The target is cathepsin L (CTSL).

Target sequence: MTGLKISANPTPGKPFVPTVEAGRLPDTMNWTALGYVTEVGNQGQCGSCWAFSVIGALEGQWFRAHQKLVPLSVQDLMDCSTSVGNQGCEGGLIDKSYEFIRKHHGIDTWKSYPYVGKNEKCRFNNATIGATCRGYTDIKKGNEDDLYVAVGSIGPVAVAIDGNQASFGMYKSGVYDEPQCSSTILSHTLLVTGYGTYKGKQYWLAKNSWGTSWGMNGYIMMSRNKKNQCGIANLASYPMV

Starting minibinder sequence: KSEYEEMFEQFEILVKSLTPAEQEKQRGYVEKGRALLAKMKANGFKSAAQRKEFKSLMFEGVQLPLALLAQ

This is the structural model for those sequences.
């Protein structure tokens, strides 16, 4: 259901340096509404959240740079990145995934390399590359203010959370507020696609990869500025394209 | 609400976060976007050409605001 692995030997990305003061950012941001985010996917019985989040962040930055929203292949990343320590349906690493995409000159389109939800042999094809990246940027660990600047000014951001609480699996609507959520033990990844305030509660808008029948058409509003609840700012990043 | 109305709302929020001088630079996009959206609503969003034109207009319109925020 989840699938995040934590690297024993992390490769740090470029540190995010907020250059815009928070007071200049919009009160509400929704990159999905602006057309930067593809449809909600479904992992199925495969621990591929790590790949969905990496691919979603790349799709957003690629759209920003090229004006074209290109659905990219989660399956390509799963099947072809085992050499960097990713294990497909058994889990994977966000930082190693960005490195893989950079070093191996890209990721195929979803259309050319569709999702099947199980481990398969790598079928990467140079003729159908949908995007590449030049590296990635890390948000300062635990820093929701920096995450706010990044989401408010750059685009969707891949994040990790404690996804093991039963209430997360049963989420339907509203701002998710789970006092038992760990801010340090991370198990699942999401794509933060925006932020705002709903009925007086600040939230992060995040795309999950459990299909549209979960949550709010596949999205969740996670508590924002509530002491880094669920660890949402602990392993946040986006690719440079 | 349609996806086009949500898109325009987010565009307007982004423009309103700018200084008055910066907002003036976006006036053309706001006026054109509002007018096109009204036409699209009036015909039930049935025109593929209008939908494509609106998305292109909004993508162009957010470039300056996003560039100012990303510096």
């Amino acid at each position: 259901m989840t699938g995040l692995k934590i690297s024993a030997n992390p490769t740090p990305g470029k540190p995010f340096v907020p250059t815009v003061e928070a007071g200049r950012l919009p009160d509400t941001m929704n990159w999905t509404a602006l057309g930067y985010v593809t449809e909600v996917g479904n992992q199925g019985q495969c621990g591929s959240c790590w790949a969905f989040s990496v691919i979603g962040a790349l799709e957003g930055q690629w759209f920003r740079a090229h004006q074209k929203l290109v659905p990219l292949s989660v399956q390509d990343l799963m099947d072809c990145s085992t050499s960097v320590g990713n294990q497909g349906c058994e889990g994977g690493l966000i930082d190693k995934s960005y490195e893989f995409i950079r070093k191996h000159h890209g990721i195929d389109t979803w259309k050319s390399y569709p999702y099947v939800g199980k481990n398969e042999k790598c079928r990467f094809n140079n003729a159908t590359i949908g995007a590449t990246c030049r590296g990635y940027t890390d948000i300062k660990k635990g820093n929701e203010d920096d995450l706010y600047v990044a989401v408010g000014s750059i685009g969707p951001v891949a994040v990790a959370i404690d996804g093991n609480q039963a209430s997360f699996g049963m989420y339907k609507s509203g701002v998710y507020d789970e006092p038992q959520c760990s801010s340090t033990i991370l198990s699942h990844t999401l794509l933060v696609t925006g932020y705002g305030t709903y009925k007086g509660k600040q939230y992060w808008l995040a795309k999950n990869s459990w299909g549209t029948s979960w949550g709010m058409n596949g999205y969740i509003m996670m508590s924002r500025n509530k002491k880094n609840q669920c660890g949402i700012a602990n392993l946040a990043s986006y690719p440079m394209v | 609400k349609s996806e086009y109305e949500e898109m325009f709302e987010q565009f307007e929020i982004l423009v309103k976060s700018l200084t008055p001088a910066e907002q003036e630079k976006q006036r053309g996009y706001v006026e054109k976007g509002r007018a096109l959206l009204a036409k699209m609503k009036a015909n039930g969003f049935k025109s593929a050409a209008q939908r494509k034109e609106f998305k292109s207009l909004m993508f162009e319109g957010v470039q300056l605001p996003l560039a100012l925020l990303a510096q």

All structures here are models, and every effect on binding is computed rather than measured.

The first trial makes the replacement M7R in the binder's first helix, where Met7 rests against the target's Ala33 and Leu34. Predicted binding is much weaker. Arg7 keeps Ala33 but loses Leu34, and that lost nonpolar contact may account for the cost in this setting.

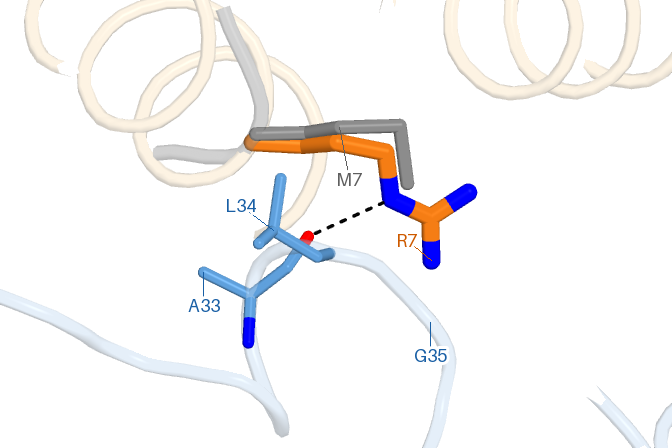
M7R beside the target's Ala33, Leu34 and Gly35, with the old side chain gray, the new one orange and target residues blue. Dashes in these pictures mark polar contacts in a single prediction; the text counts only contacts that most of the models share.

Next, L14D replaces a first-helix leucine that lies against the target's Pro26. This is predicted to be highly deleterious. The binder can no longer be placed reliably, probably because a short, charged side chain is a poor partner for the nonpolar proline ring.

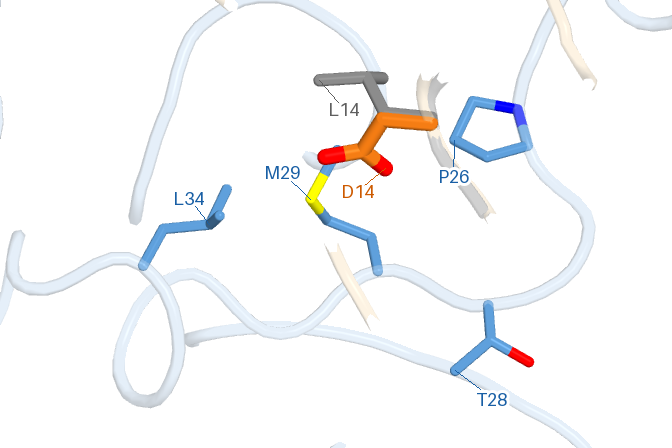
L14D, laid onto the earlier pose, near the target's Pro26, Thr28, Met29 and Leu34.

In the binder's second helix, E22L removes a glutamate that forms a salt bridge with the target's Arg24. The replacement is expected to hurt greatly. Leu22 finds no lasting partner, and the binder's Leu69 also loses contact with Arg24, suggesting that the charge pair helps organize this region.

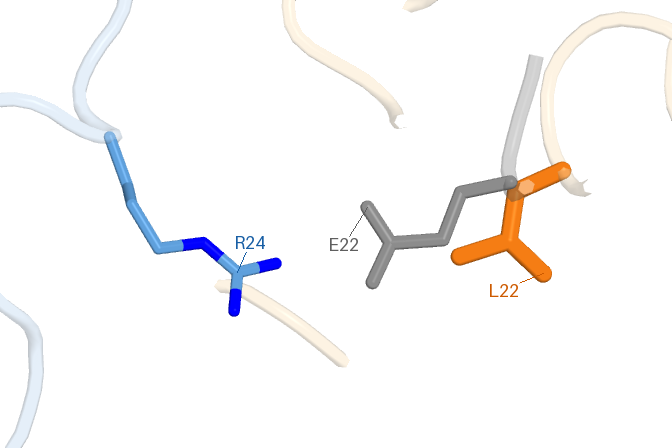
E22L beside the target's Arg24.

M7H returns to the methionine that meets the target's Ala33 and Leu34. It is predicted to diminish binding, though less than arginine does. His7 touches both residues and hydrogen bonds to their backbone, but these bonds apparently fail to make up for losing methionine's flexible, nonpolar chain.

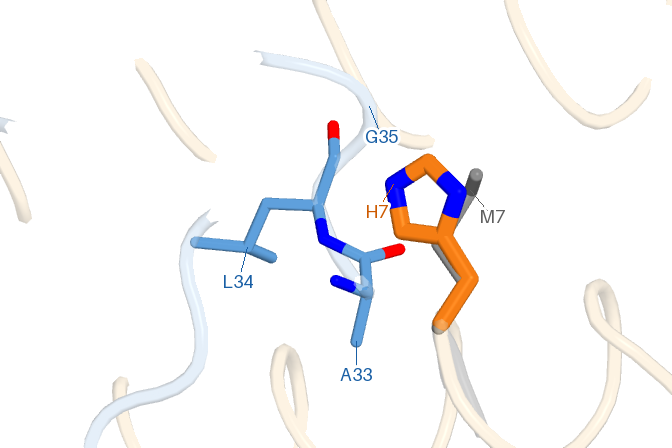
M7H near the target's Ala33, Leu34 and Gly35.

E6P alters a first-helix glutamate that only grazes the target's Ala33. The change is predicted to be neutral, and the starting design remains the running best. Pro6 grazes the same residue, and its place near the start of the helix may explain why proline is tolerated.

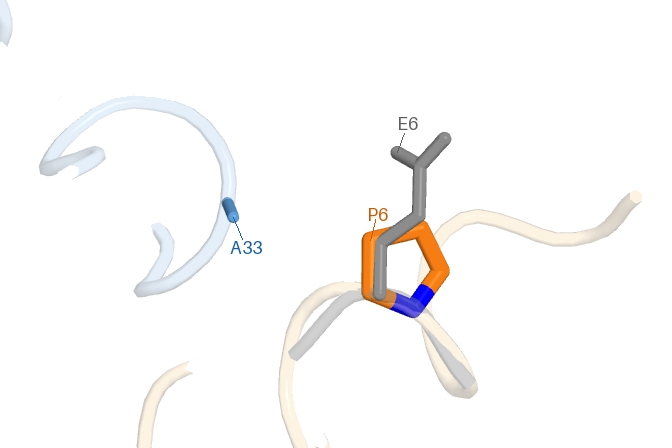
E6P beside the target's Ala33.

L66R acts on the binder's third helix, where Leu66 leans on the target's Trp31 and hydrogen bonds through its backbone to the target's Arg64. Predicted binding is far weaker. Arg66 gives up both interactions and lies against Arg64, so lost hydrophobic contact and repulsion between positive charges are the likely causes.

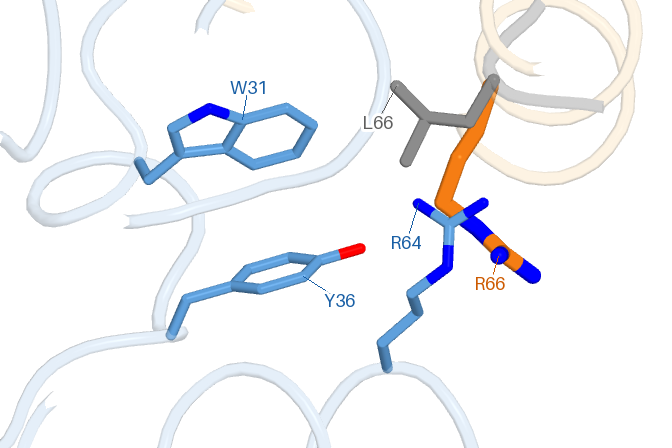
L66R among the target's Trp31, Tyr36 and Arg64.

The next trial is Q10E. In the first helix, Gln10 hydrogen bonds to the backbone of the target's Thr28 and Asn30 and nestles against Met29, Asn30 and Leu34. The replacement is predicted to be very harmful. No dependable binding arrangement emerges. Glutamate has almost the same shape, but it is charged and cannot donate a hydrogen bond to a backbone carbonyl, which plausibly explains the loss.

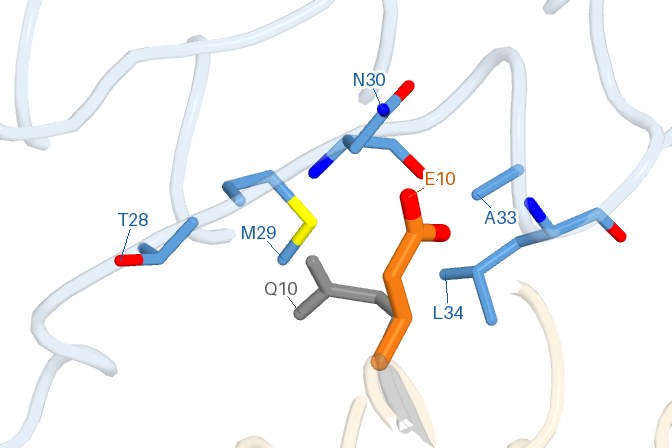
Q10E, laid onto the earlier pose, near the target's Thr28, Met29, Asn30 and Leu34.

F11L, E22Y, L66V and A70M are tried together. Phe11 brushes the target's Leu34, Glu22 pairs with Arg24, Leu66 meets Trp31 and Arg64, and Ala70 skims Thr19, Val20, Arg64, Ser153 and Ile154. The set is expected to hurt badly. The binder's position becomes uncertain, and although removal of the salt bridge is a suspect, no single replacement can be blamed.

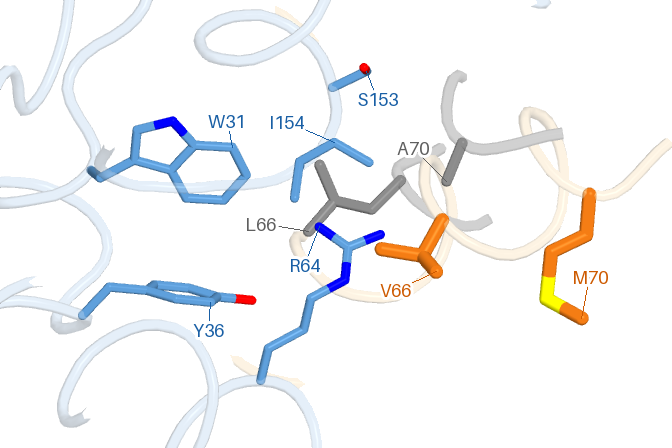
L66V and A70M, laid onto the earlier pose, near the target's Trp31, Tyr36, Arg64, Ser153 and Ile154.

Q26M changes a second-helix glutamine that has no consistent contact with the target. Predicted binding is stronger, and this variant becomes the running best. Met26 also stays clear of the target, but the third helix engages differently. The binder's Ser56 gains a hydrogen bond to the target's Gln67, Phe59 reaches Arg64, and Val62 meets Leu34. Meanwhile, the binder's Leu69 leaves Leu25 and Ser153, and its Gln71 loses a backbone hydrogen bond to Thr19. The effect seems indirect, perhaps arising from how the binder's helices fit together.

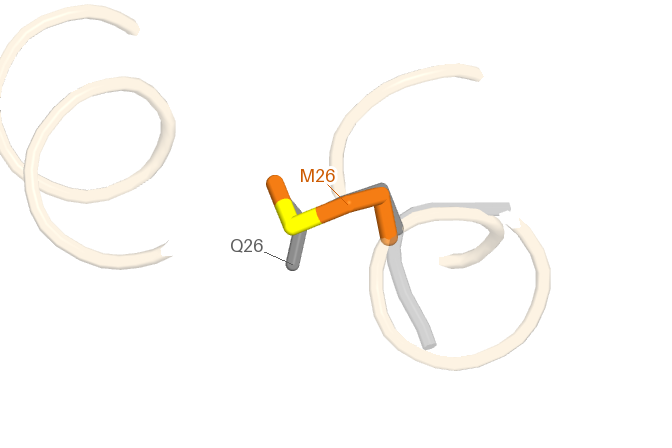
Q26M, with no target residue close enough to be drawn.

On this background come M7R, S17A, E60D and P65N. Met7 sits against the target's Ala33 and Leu34, and Ser17 against Pro26, while Glu60 and Pro65 in the third helix have no regular partners. The combination is predicted to boost binding, and all four replacements are carried into the running best. Arg7 now retains both neighbors and hydrogen bonds to the backbone of Ala33. Ala17 stays on Pro26, Asp60 brushes the target's Gln67, Asn65 remains unengaged, and the binder's Leu14 gains the target's Met29. Keeping Leu34 may be why arginine is accommodated here after its cost in the first trial, but the gain cannot be assigned to any one replacement.

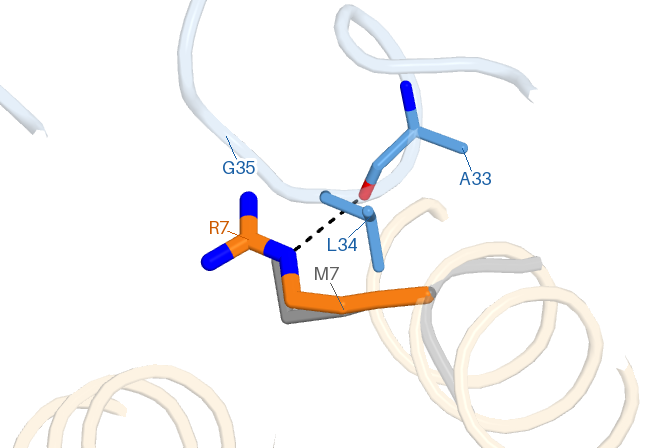
M7R beside the target's Ala33, Leu34 and Gly35.

The following trial combines E6A, R7Y, L18K and L68P. Glu6 grazes the target's Ala33, and Arg7 holds Ala33 and Leu34. Leu18, in a loop, lightly touches the target's Arg24, to which Leu68 makes a backbone hydrogen bond. Predicted binding is much weaker. Ala6 still grazes Ala33, but Tyr7 keeps only Leu34, Lys18 brings a positive charge near Arg24, and Pro68 disengages. The hydrogen bonds from the binder's Ser56 to Gln67 and from its Leu69 to Arg24 also disappear. Charge repulsion and a proline-distorted third helix could both contribute.

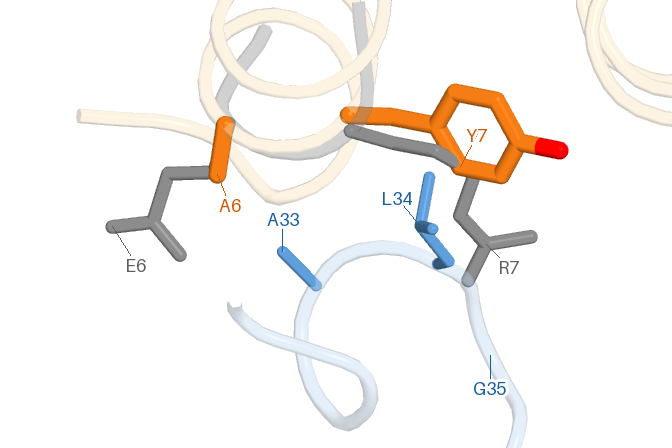
R7Y and E6A near the target's Ala33, Leu34 and Gly35.

L68F alone replaces the leucine whose backbone bonds to the target's Arg24. It is predicted to be harmless, but is not carried forward. Phe68 merely brushes Arg24, and the binder's residues 68 and 69 both lose their backbone hydrogen bonds to it, so those bonds appear dispensable.

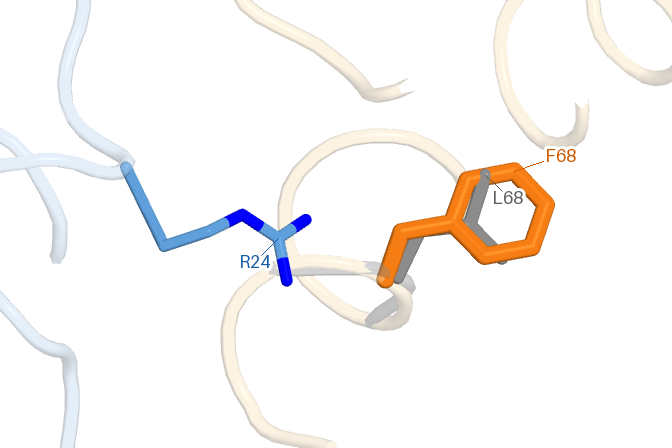
L68F beside the target's Arg24.

L69M changes the neighboring leucine, which contacts the target's Val20 and Arg24 and bonds to the latter through its backbone. Predicted binding is essentially unchanged, as is the running best. Met69 keeps Val20 and trades Arg24 for Leu25 and Ser153, suggesting that a similarly sized nonpolar chain can settle here in more than one way.

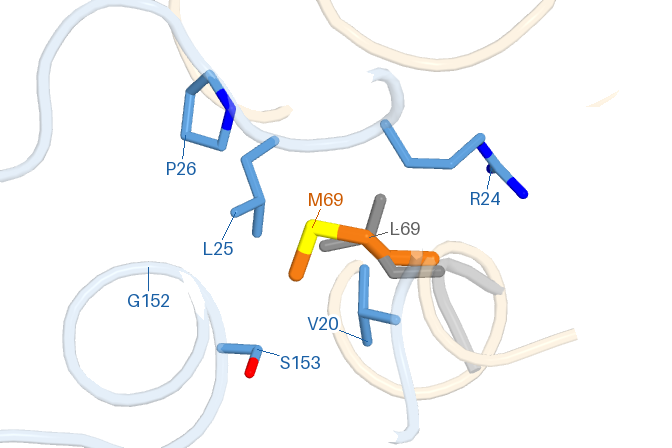
L69M among the target's Val20, Arg24, Leu25 and Ser153.

L14I, A17L, E22K and A70R arrive together. Leu14 covers the target's Pro26 and Met29, Ala17 meets Pro26, Glu22 pairs with Arg24, and Ala70 skims Thr19 and Val20. The set is predicted to be strongly deleterious. The model finds no convincing placement for the binder. Reversing the charge opposite Arg24 is a likely contributor, as is crowding around Pro26, though neither is isolated.

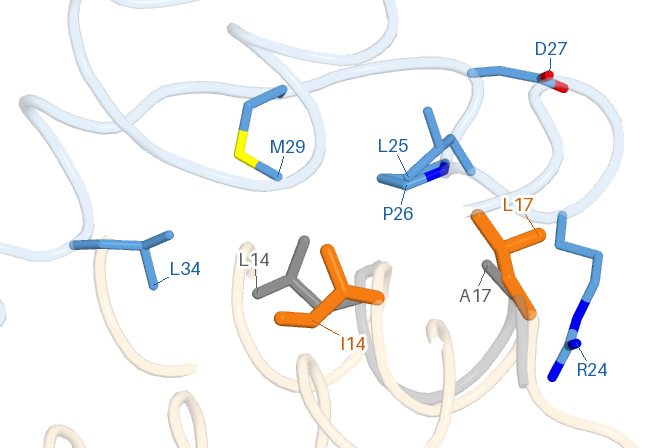
A17L and L14I near the target's Arg24, Leu25, Pro26 and Met29.

Another trial introduces R7F, I13L, V62P and L66I. Arg7 engages the target's Ala33 and Leu34, Ile13 lies on Thr28, Val62 on Leu34, and Leu66 on Trp31 and Ser153. These replacements are expected to hurt severely. The arrangement of the complex is left in doubt. Proline within the third helix may disrupt it, but the other replacements could share responsibility.

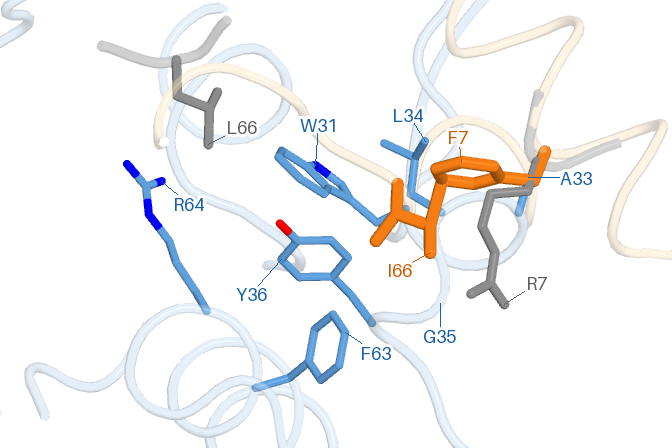
L66I and R7F, laid onto the earlier pose, near the target's Trp31, Ala33, Leu34 and Arg64.

E6A, I13L, E22P and L66R affect, respectively, the light touch on the target's Ala33, the contact with Thr28, the salt bridge to Arg24, and the contacts with Trp31 and Ser153. Together they are predicted to be harmful. Ala6 still grazes Ala33, Leu13 only skims Pro26 and Thr28, Pro22 has no partner, and Arg66 again approaches the target's Arg64. The lost salt bridge and the charge repulsion are likely causes, although the contacts do not explain why the penalty is milder than for E22L or L66R alone.

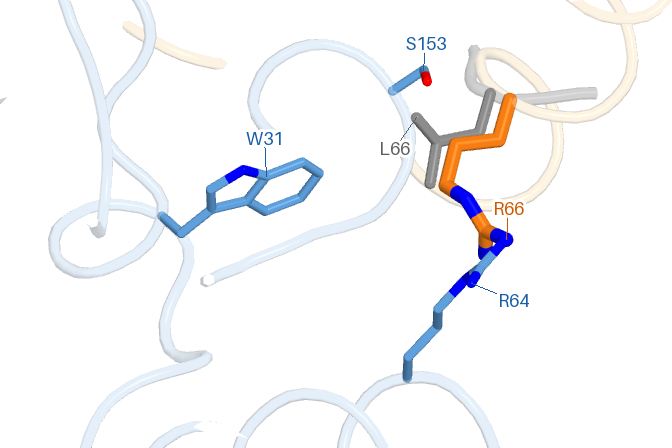
L66R near the target's Trp31, Arg64 and Ser153.

E6P, F11Y, F59M and L69Q are also tested as a group. Glu6 and Phe11 brush the target's Ala33 and Leu34, respectively, Phe59 rests on Phe63, Arg64 and Gln67, and Leu69 meets Val20 and Arg24. Predicted binding is weaker. Pro6 and Tyr11 keep their light contacts, while Met59 loses Arg64. Gln69 retains Val20 and the backbone bond to Arg24, and adds a hydrogen bond to the backbone of the target's Gly152. The binder's Ser56, Val62 and Leu66 lose Gln67, Leu34 and Ser153, respectively, so a looser third helix may outweigh the new bond.

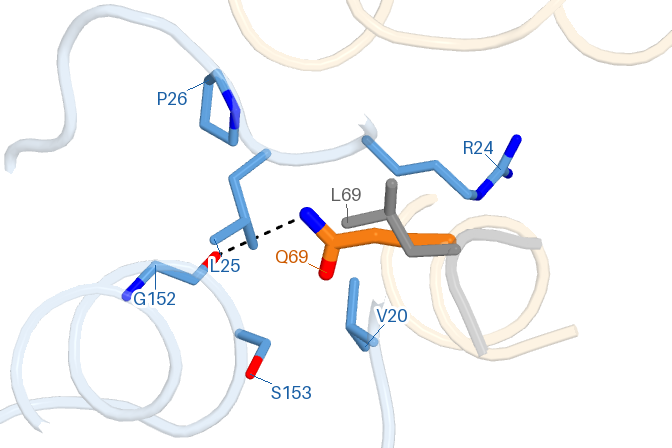
L69Q among the target's Val20, Arg24, Gly152 and Ser153.

The overall best design carries M7R, S17A, Q26M, E60D and P65N. Its interface is modelled with confidence, and its predicted binding is much stronger than that of the starting design.

Final sequence: KSEYEERFEQFEILVKALTPAEQEKMRGYVEKGRALLAKMKANGFKSAAQRKEFKSLMFDGVQLNLALLAQ

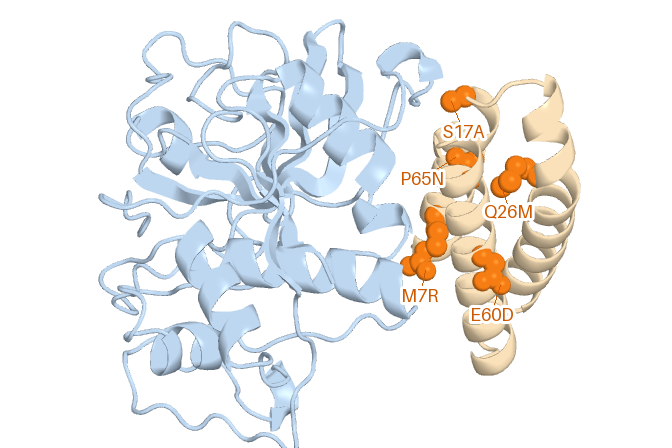
The final complex, with the target pale blue, the binder pale orange and the side chains that differ from the start shown as orange spheres.

Against this target, the predictions favor a binder with glutamine at position 10 to bond with the backbone of Thr28 and Asn30, leucine at 14 to cover Pro26 and Met29, glutamate at 22 to pair with Arg24, and leucine at 66 against Trp31. Position 7 appears to need contact with both Ala33 and Leu34, which methionine provides and arginine achieves only in some backgrounds. Methionine is preferred to glutamine at 26, despite lying outside the interface. Ile13, Ala17, Ser56, Phe59 and Val62 of the binder add contacts whose individual value is untested, while positions 6, 68 and 69 allow some variation. The predictions argue against negative charge at 10 or 14, loss of the acid at 22, and positive charge facing the target's Arg24 or Arg64. Less certainly, they also disfavor proline at 62 or 68 in the third helix.